# Substitutions in a minibinder against a CoA-binding domain

The target is a CoA-binding domain-containing protein from Pseudonocardiaceae.

Target sequence: MSDTATAERVLSEASTIAVVGLSRDPAKSAHSVPAAMQSAGFRVIPVHPSADVLLGERVYRSLADIPEHVDIVDVFRPSGEAAAVARDAAAIGATALWLQQGIISEEARTIAAEAGMDYVEDQCIAVVRALAGITR

Starting minibinder sequence: SREERRERLIEMLRRIVENPERFLDRFGSSPDALDELVDMLDFEIQIFLEHYRAYARGEDYNPIDEDDDQ

Predicted complex (target, then binder):
Amino acid sequence: MSDTATAERVLSEASTIAVVGLSRDPAKSAHSVPAAMQSAGFRVIPVHPSADVLLGERVYRSLADIPEHVDIVDVFRPSGEAAAVARDAAAIGATALWLQQGIISEEARTIAAEAGMDYVEDQCIAVVRALAGITR
Amino acid sequence: SREERRERLIEMLRRIVENPERFLDRFGSSPDALDELVDMLDFEIQIFLEHYRAYARGEDYNPIDEDDDQ
Repeated sequence: MSDTATAERVLSEASTIAVVGLSRDPAKSAHSVPAAMQSAGFRVIPVHPSADVLLGERVYRSLADIPEHVDIVDVFRPSGEAAAVARDAAAIGATALWLQQGIISEEARTIAAEAGMDYVEDQCIAVVRALAGITR
Repeated sequence: SREERRERLIEMLRRIVENPERFLDRFGSSPDALDELVDMLDFEIQIFLEHYRAYARGEDYNPIDEDDDQ
């Protein structure tokens, strides 16, 4: 199955996206991409070390603090930090791990595979949504 | 990398070309179809420029600001 087909299937099955590293700065893709997903009807749950509210949503300090099931963990952190996020995503039973465009980690891929999570890397979730025509 | 970005753009265009009726139904019947295409391309350009700026500085790509790491 091609990486494109996996990304489209993962997104087509999801409603709730936890965004690790959602940026305060609206000039950053780490802000504008999650905002586009929210505008398309996805439930966006920000995870950030210090912000209180992002995109009008309550912000959690960690994935473990989220009180509901997460379909996709969408990662906006440097590639070297992706494995730690993968372990946290696995620990909460997330359905899929999604590393944004420019973020690649063989270790995160291995963690996701061992945990039975679907895995996407180096793709922009907002572009995949738009090309596939997915709304919520 | 430049090769990775070229391949990503080619794959996006290939998906449109290979299945145009899916995208024509999506984009052709919506009054906002052009705006969605423009927004999609803007994301690709924005992300490319973020990577290029890091590369030009000799830095690893960091998708968020230093202040966001607080």

All structures and binding effects here are computed predictions that experiments would have to confirm.

## 1. F27Y and E50A

The binder with F27Y and E50A is predicted to underperform its parent, the starting design. E50, on the binder's second helix, hydrogen-bonds to both the backbone and side chain of target S29, which an alanine side chain cannot do. F27, on the first helix, only grazes target A130. The mutant cannot be placed reliably, so blaming the lost carboxylate is an inference. The parent stays.

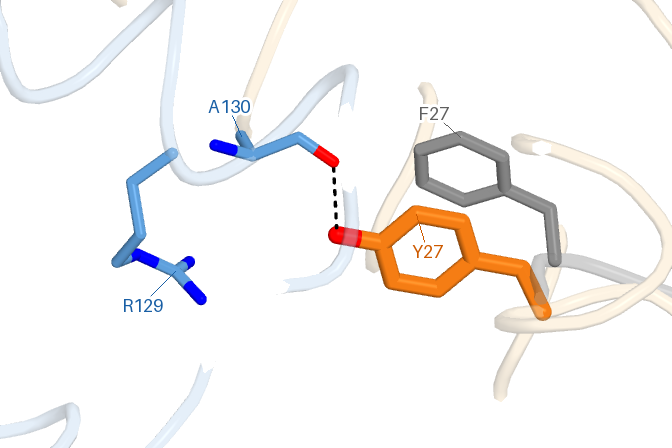
F27Y near target R129 and A130, with the old side chain gray, the new one orange and target residues blue. Here and below, any dashes link polar atoms that lie close in one sampled model; the discussion ignores those that don't recur across predictions.

## 2. E4D and F43H

Bearing E4D and F43H, the binder is expected to bind less strongly, and the pair is dropped. E4, in the first helix, has no persistent contact, whereas F43, in the second, lies against target S32, V33, A36 and A126. A polar imidazole probably suits this largely apolar patch poorly, though there is no dependable model of the mutant complex to show it.

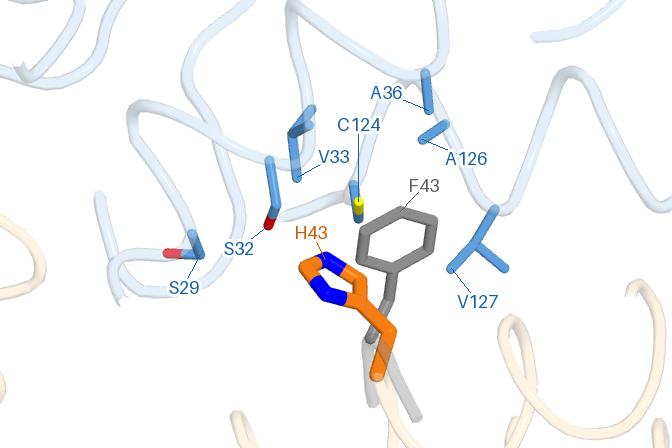
F43H among target S32, V33, A36, A126 and V127.

## 3. R26L and E50Y

Consider R26L with E50Y, which tends to worsen predicted binding. In the parent, first-helix R26 rests on target G133 while E50 holds target S29. The mutant's binding mode is uncertain, but a bulky, neutral phenol seems a poor replacement for a carboxylate accepting hydrogen bonds at the start of a target helix. R26L may contribute too, and neither is kept.

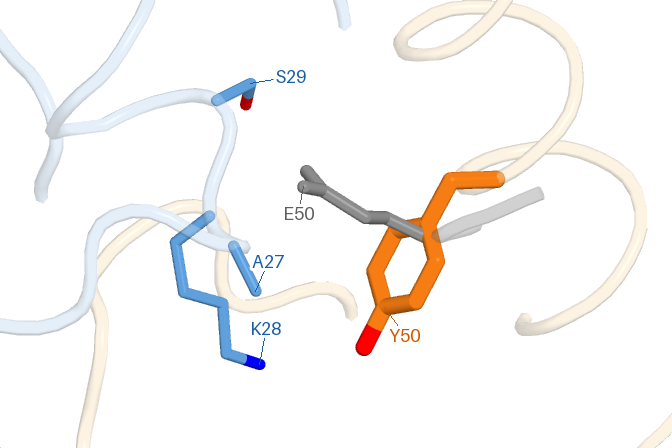
E50Y beside target A27, K28 and S29, with the mutant laid onto the parent's pose.

## 4. R8K and R26K

Following R8K and R26K, predicted binding is essentially unaltered. In the first helix, position 8 trades packing on target Q101 for packing and a backbone hydrogen bond at G102. K26 leaves target G133 to lie against L131 and A132, bonding to the L131 backbone. Binder D68 also picks up target H48. The lysines keep the positive charge and apparently find equivalent partners, so the parent stays.

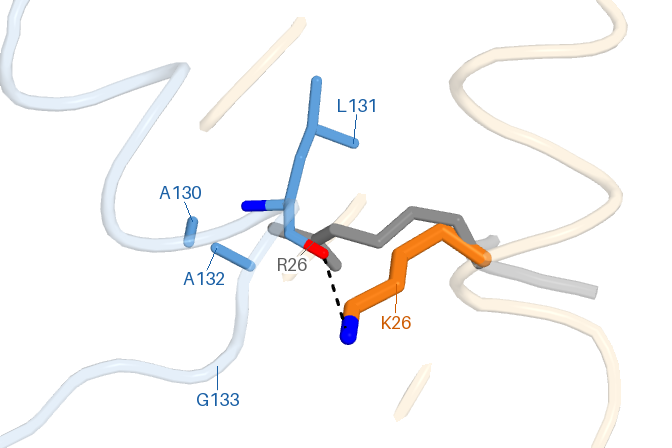
R26K near target A130, L131, A132 and G133, with the parent laid onto the mutant's pose.

## 5. F23L and I64Y

The binder with F23L and I64Y roughly matches the parent in predicted binding. Leucine in the first helix hardly reaches target L131, which F23 packed against. In the binder's tail, Y64 keeps the contact with target R77 and adds G21 and P49. A loss and a gain may cancel, or both may matter little. Neither substitution is carried forward.

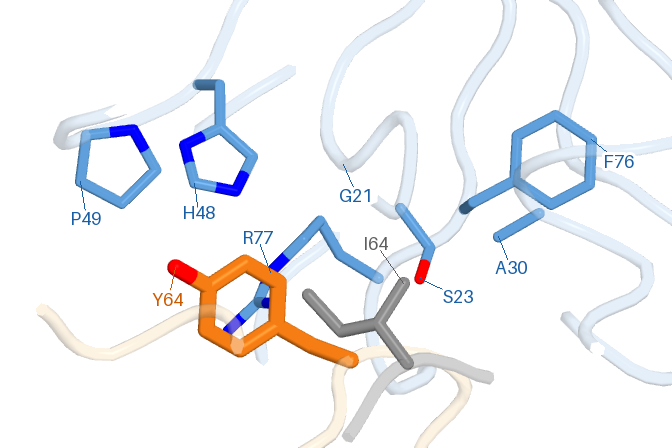
I64Y among target G21, H48, P49, F76 and R77.

## 6. Q46M and E50D

With Q46M and E50D, the binder is predicted to hold the target less tightly, and the parent is retained. Q46, a helical turn from E50, hydrogen-bonds to target S32 and the backbone of A27. Methionine lacks the amide for this, and aspartate may be too short to reach target S29 as E50 does. No reliable pose emerges, and either change could be responsible.

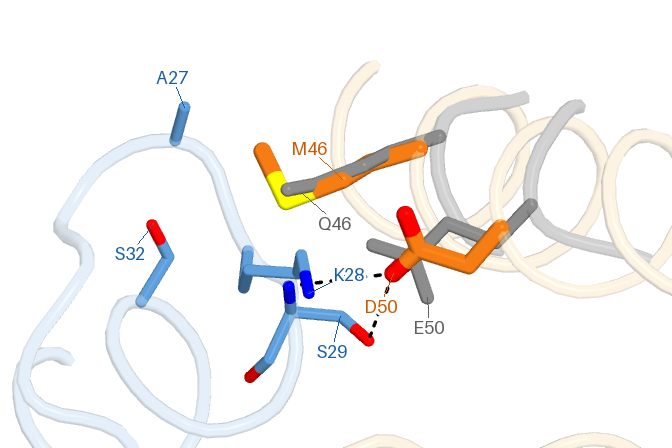
Q46M and E50D facing target A27, K28, S29 and S32.

## 7. A33G and H51N

Consider A33G with H51N, which improves predicted binding and gives a new parent. Both lie in the second helix. Position 33 has no lasting target contact before or after, and N51 only brushes target Q101 and G102, whereas H51 packed on G102. Binder Y61 now settles onto that glycine. The smaller asparagine may make room for the tail, but its effect cannot be separated from that of A33G.

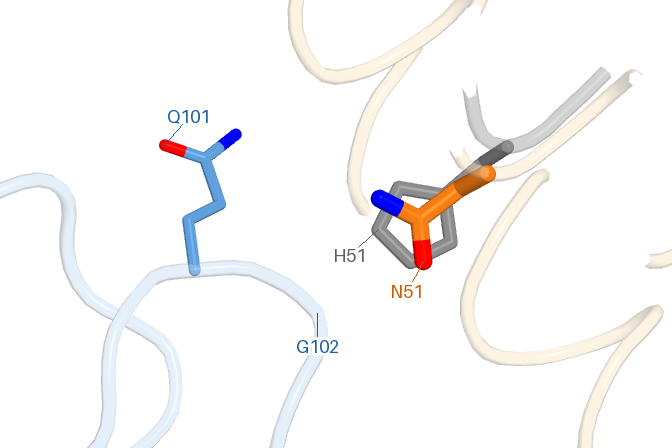
H51N beside target Q101 and G102.

## 8. R15E and F23W

Following R15E and F23W, predicted binding is reduced. In the current parent, first-helix R15 forms a salt bridge and a backbone hydrogen bond with target D122. Glutamate makes neither, and binder R8 also loses target I104. W23 still lies against target L131, so placing an acid near D122 is the likelier cause. The pair is discarded.

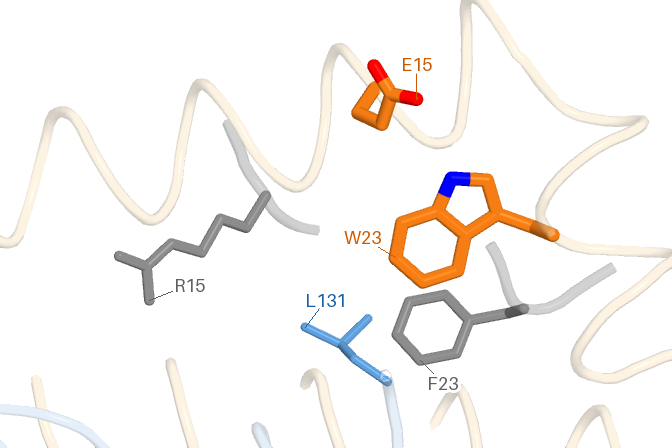
F23W and R15E with target L131, the parent laid onto the mutant's pose.

## 9. F23V and D65T

The binder with F23V and D65T is predicted to do about as well as the parent, which stays. Valine nearly loses target L131, and in the tail T65 replaces a salt bridge to target K28 with packing on D25 and K28. Binder D68 gains packing on target H48 but loses its salt bridge to R24, while binder F43 and I64 release target V127 and S23, respectively. These losses seem tolerable or compensated.

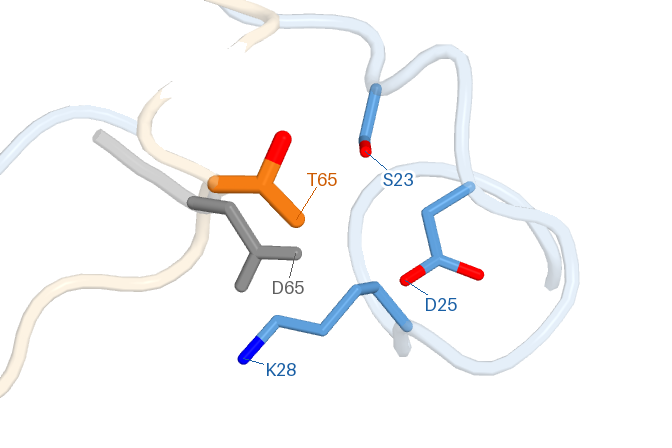
D65T near target S23, D25 and K28.

## 10. M40F and E44D

Bearing M40F and E44D, the binder is expected to bind far less strongly, and neither is kept. In the parent's second helix, M40 lies on target V127 and A130, and E44 touches V127 while hydrogen-bonding to target Q101. A rigid ring may crowd the target helix, and a shorter acid may miss Q101. With no trustworthy pose for the mutant, both remain conjectures.

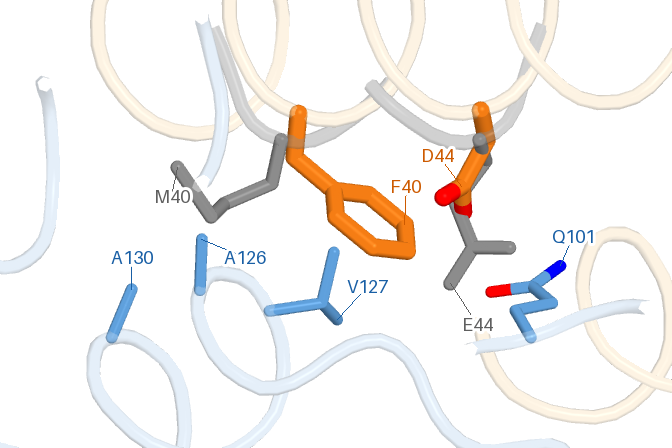
M40F and E44D near target Q101, V127 and A130, with the mutant laid onto the parent's pose.

## 11. F27M and M40L

Take F27M with M40L, which tends to weaken modelled binding. F27 in this parent covers target A130 and L131, whereas M27 finds no stable contact. L40 keeps target V127 and A130 and adds L131, and binder D68 gains a backbone hydrogen bond to target R24. The contacts therefore point toward the missing aromatic ring, without clearing L40. The parent stands.

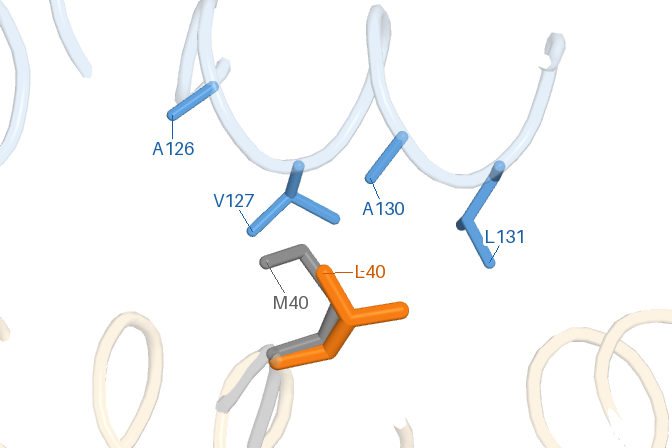
M40L against target A126, V127, A130 and L131.

## 12. F27H and F43L

After F27H and F43L, computed binding is reduced, and the mutant is set aside. H27 only skims target A130, and L43 retains just S32 from the target patch that F43 covered. Along the binder's first helix, M12 gains target L131, but R8 loses target I104 and R15 loses target D122. Both substituted sites shed apolar packing, so this mutant cannot tell us which matters.

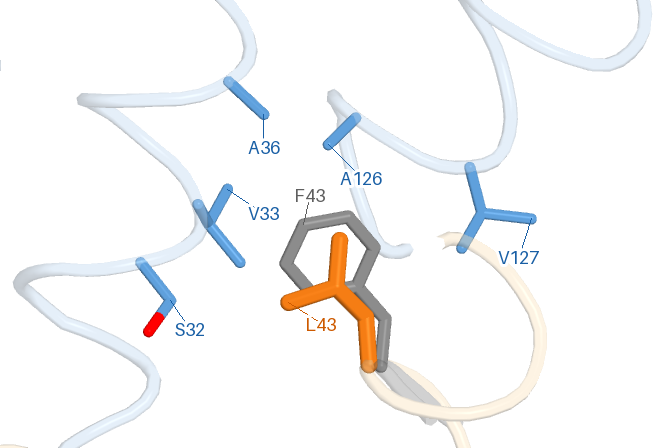
F43L among target S32, V33, A36, A126 and V127.

## 13. R8K and E50F

The binder with R8K and E50F is predicted to fall far below the parent, which stays. R8 had rested on target I104 and E50 had bonded to target S29, but the mutant has no well-defined placement. Lysine at position 8 is tolerated in mutant 4, so suspicion falls on phenylalanine, whose side chain offers S29 no comparable hydrogen bonding.

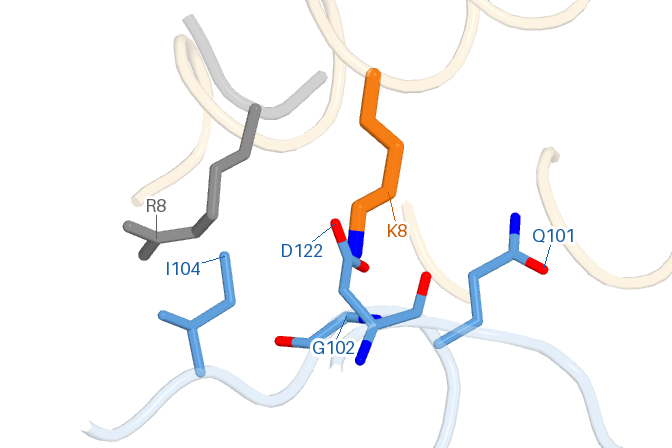
R8K near target Q101, G102, I104 and D122, with the mutant laid onto the parent's pose.

## 14. F43L and D65G

Bearing F43L and D65G, the binder is predicted to bind far more strongly, and it becomes the parent. L43 packs on target S32 and V33, a smaller footprint than that of F43, and G65 gives up the salt bridge to target K28. The first helix changes partners: N19 gains target L131, F23 moves from L131 to A130, F27 reaches target G133, and R15 leaves target D122.

These contacts do not readily explain so large a gain. Leucine may let the helices seat differently, or glycine may relax the tail. Since F43L also appears in mutant 12, the accompanying substitution evidently matters.

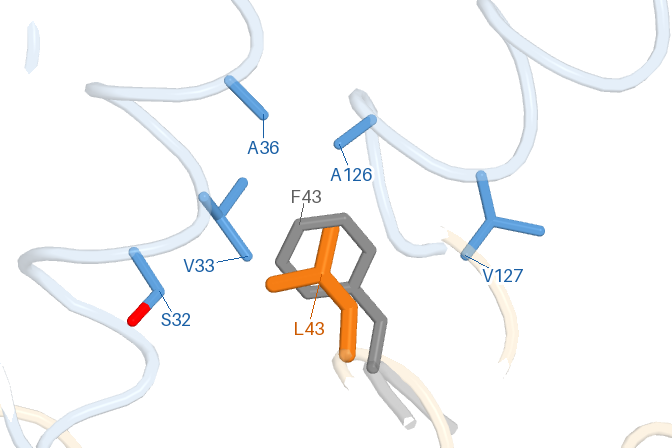
F43L beside target S32, V33, A36, A126 and V127.

## 15. N62D and I64F

Consider N62D with I64F, which leaves predicted binding about where it is. Both are in the tail, where position 62 touches target P78 as amide or acid. F64 keeps target G21 and S23 and spreads onto L22, H48, P49 and R77. Binder G65 and E66 gain hydrogen bonds to target K28 and S23, respectively, while binder P63 loses R77. The wider footprint brings no evident benefit, and the parent remains.

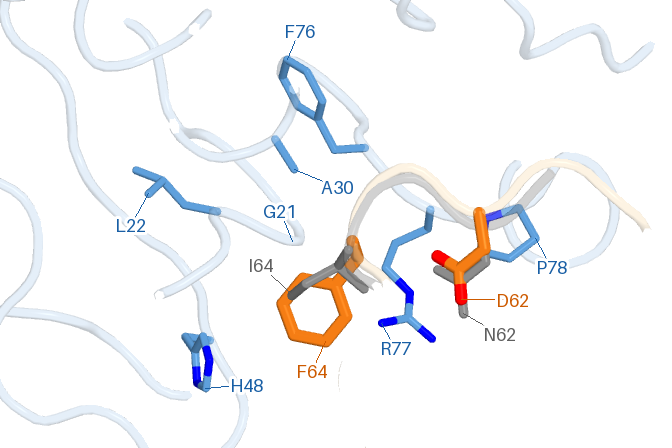
I64F and N62D near target G21, L22, H48, R77 and P78.

## 16. F27H and N51I

Following F27H and N51I, predicted binding is sharply reduced, and the pair is dropped. H27 exchanges packing on target L131 and G133 for a hydrogen bond to the A130 backbone. I51, like N51, scarcely meets target Q101 and G102. The first helix reverts to earlier contacts, with R15 back on target D122, F23 back on target L131 and N19 off it. Losing F27 may undo a favorable seating, although N51I could also be costly.

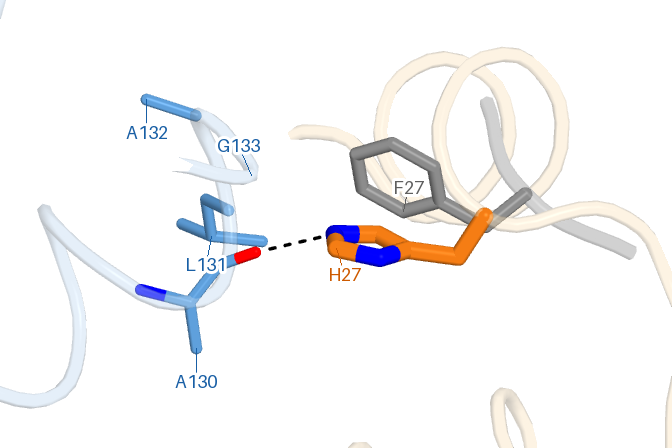
F27H beside target A130, L131, A132 and G133.

## 17. R8Y and I64F

The binder with R8Y and I64F is predicted to underperform the parent by a wide margin. Y8 leaves target I104 and hydrogen-bonds to D122 and the G102 backbone, while F64 again spreads across the target loops. Binder R26 gains target A130 and L131, but N19, F23 and F27 lose the contacts they acquired in mutant 14. As I64F is tolerated in mutant 15, the tyrosine may be displacing the first helix. Neither is kept.

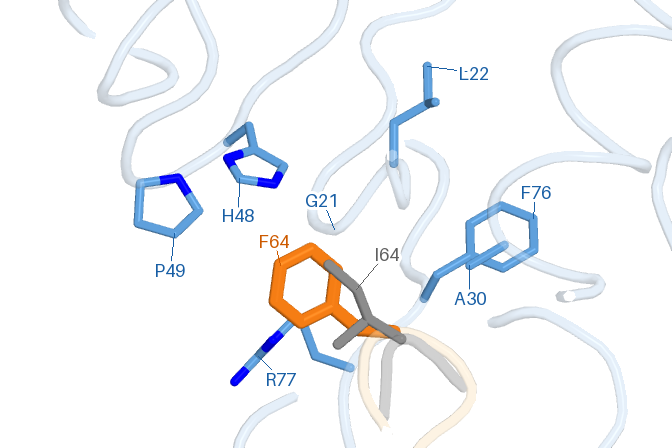
I64F among target G21, L22, H48, P49 and R77.

## 18. F27H and I64F

Carrying F27H and I64F, the binder is expected to bind far more weakly, and the parent stays. H27 again swaps apolar packing for a bond to the target A130 backbone, and binder N19 and F23 lose target L131 and A130, respectively. F64 makes the same broad contacts as in mutant 15. Every mutant containing F27H is predicted to lose ground, which makes histidine the probable liability.

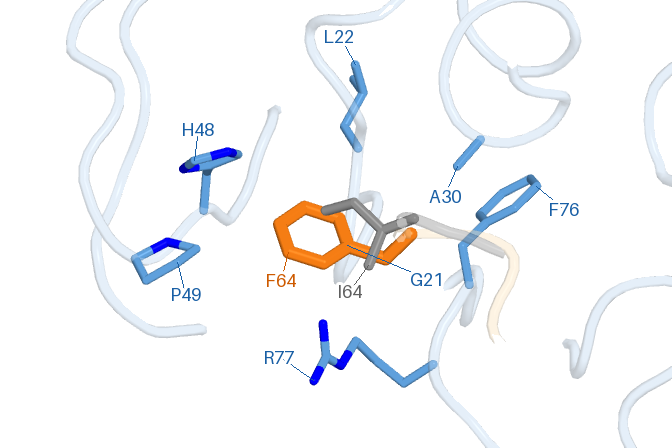
I64F near target G21, L22, H48, P49, F76 and R77.

## 19. E36I and D68E

Take E36I with D68E, which tends to worsen predicted binding. In the second helix, I36 forfeits the salt bridge to target R129 and only grazes A130. In the tail, the longer E68 keeps target H48, adds hydrogen bonds to S23 and the R24 backbone, and pairs with K28. Binder R15 regains target D122, but F23 and M40 both lose target A130. The losses along this target helix plausibly outweigh the gains, and the pair is not kept.

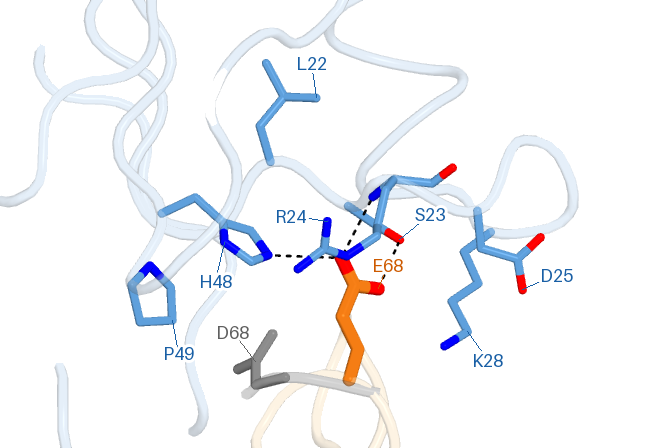
D68E among target S23, R24, K28 and H48.

## The best design and what the target favors

The best design is mutant 14, which carries A33G, F43L, H51N and D65G. It is predicted to bind far better than the starting design, with a confidently modelled interface.

Final sequence: SREERRERLIEMLRRIVENPERFLDRFGSSPDGLDELVDMLDLEIQIFLENYRAYARGEDYNPIGEDDDQ

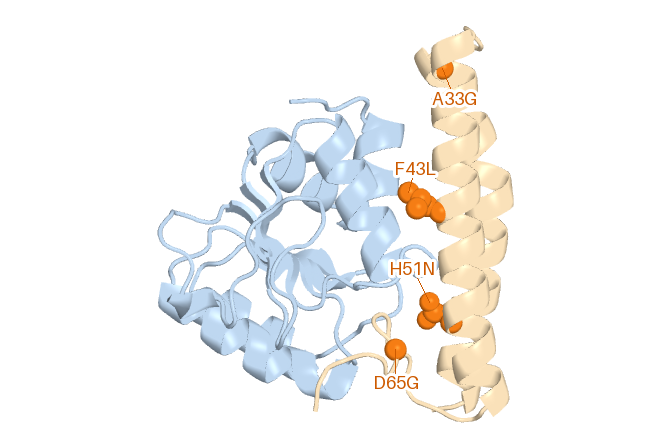
The final complex, with the target pale blue, the binder pale orange and side chains that differ from the start as orange spheres.

The predictions favor a second helix that combines polar anchors with moderately sized apolar side chains. Glutamate at binder position 50 is the best-supported anchor: it bonds to target S29, and mutants with alanine, aspartate, tyrosine or phenylalanine there all fare worse, though each carries another substitution. On thinner evidence, the binder should keep Q46 for target A27 and S32, E36 for target R129, and M40 and E44 against target V127. Position 43 appears to need a hydrophobe, with leucine doing best when paired with G65.

On the binder's first helix, the predictions favor phenylalanine at 27, against target L131 and G133, and a long basic side chain at 8, while position 23 tolerates smaller hydrophobes. The binder's G33 and N51 are favored as a pair, with Y61 lying on target G102. The tail accepts several side chains at 62, 64 and 65, but extra contacts there do not reliably improve predicted binding.

The changes to avoid, as far as paired substitutions can show, are histidine at binder positions 27 or 43, aromatic rings at 8 or 40, an acid at 15, and shortening or removing the polar side chains that face target S29.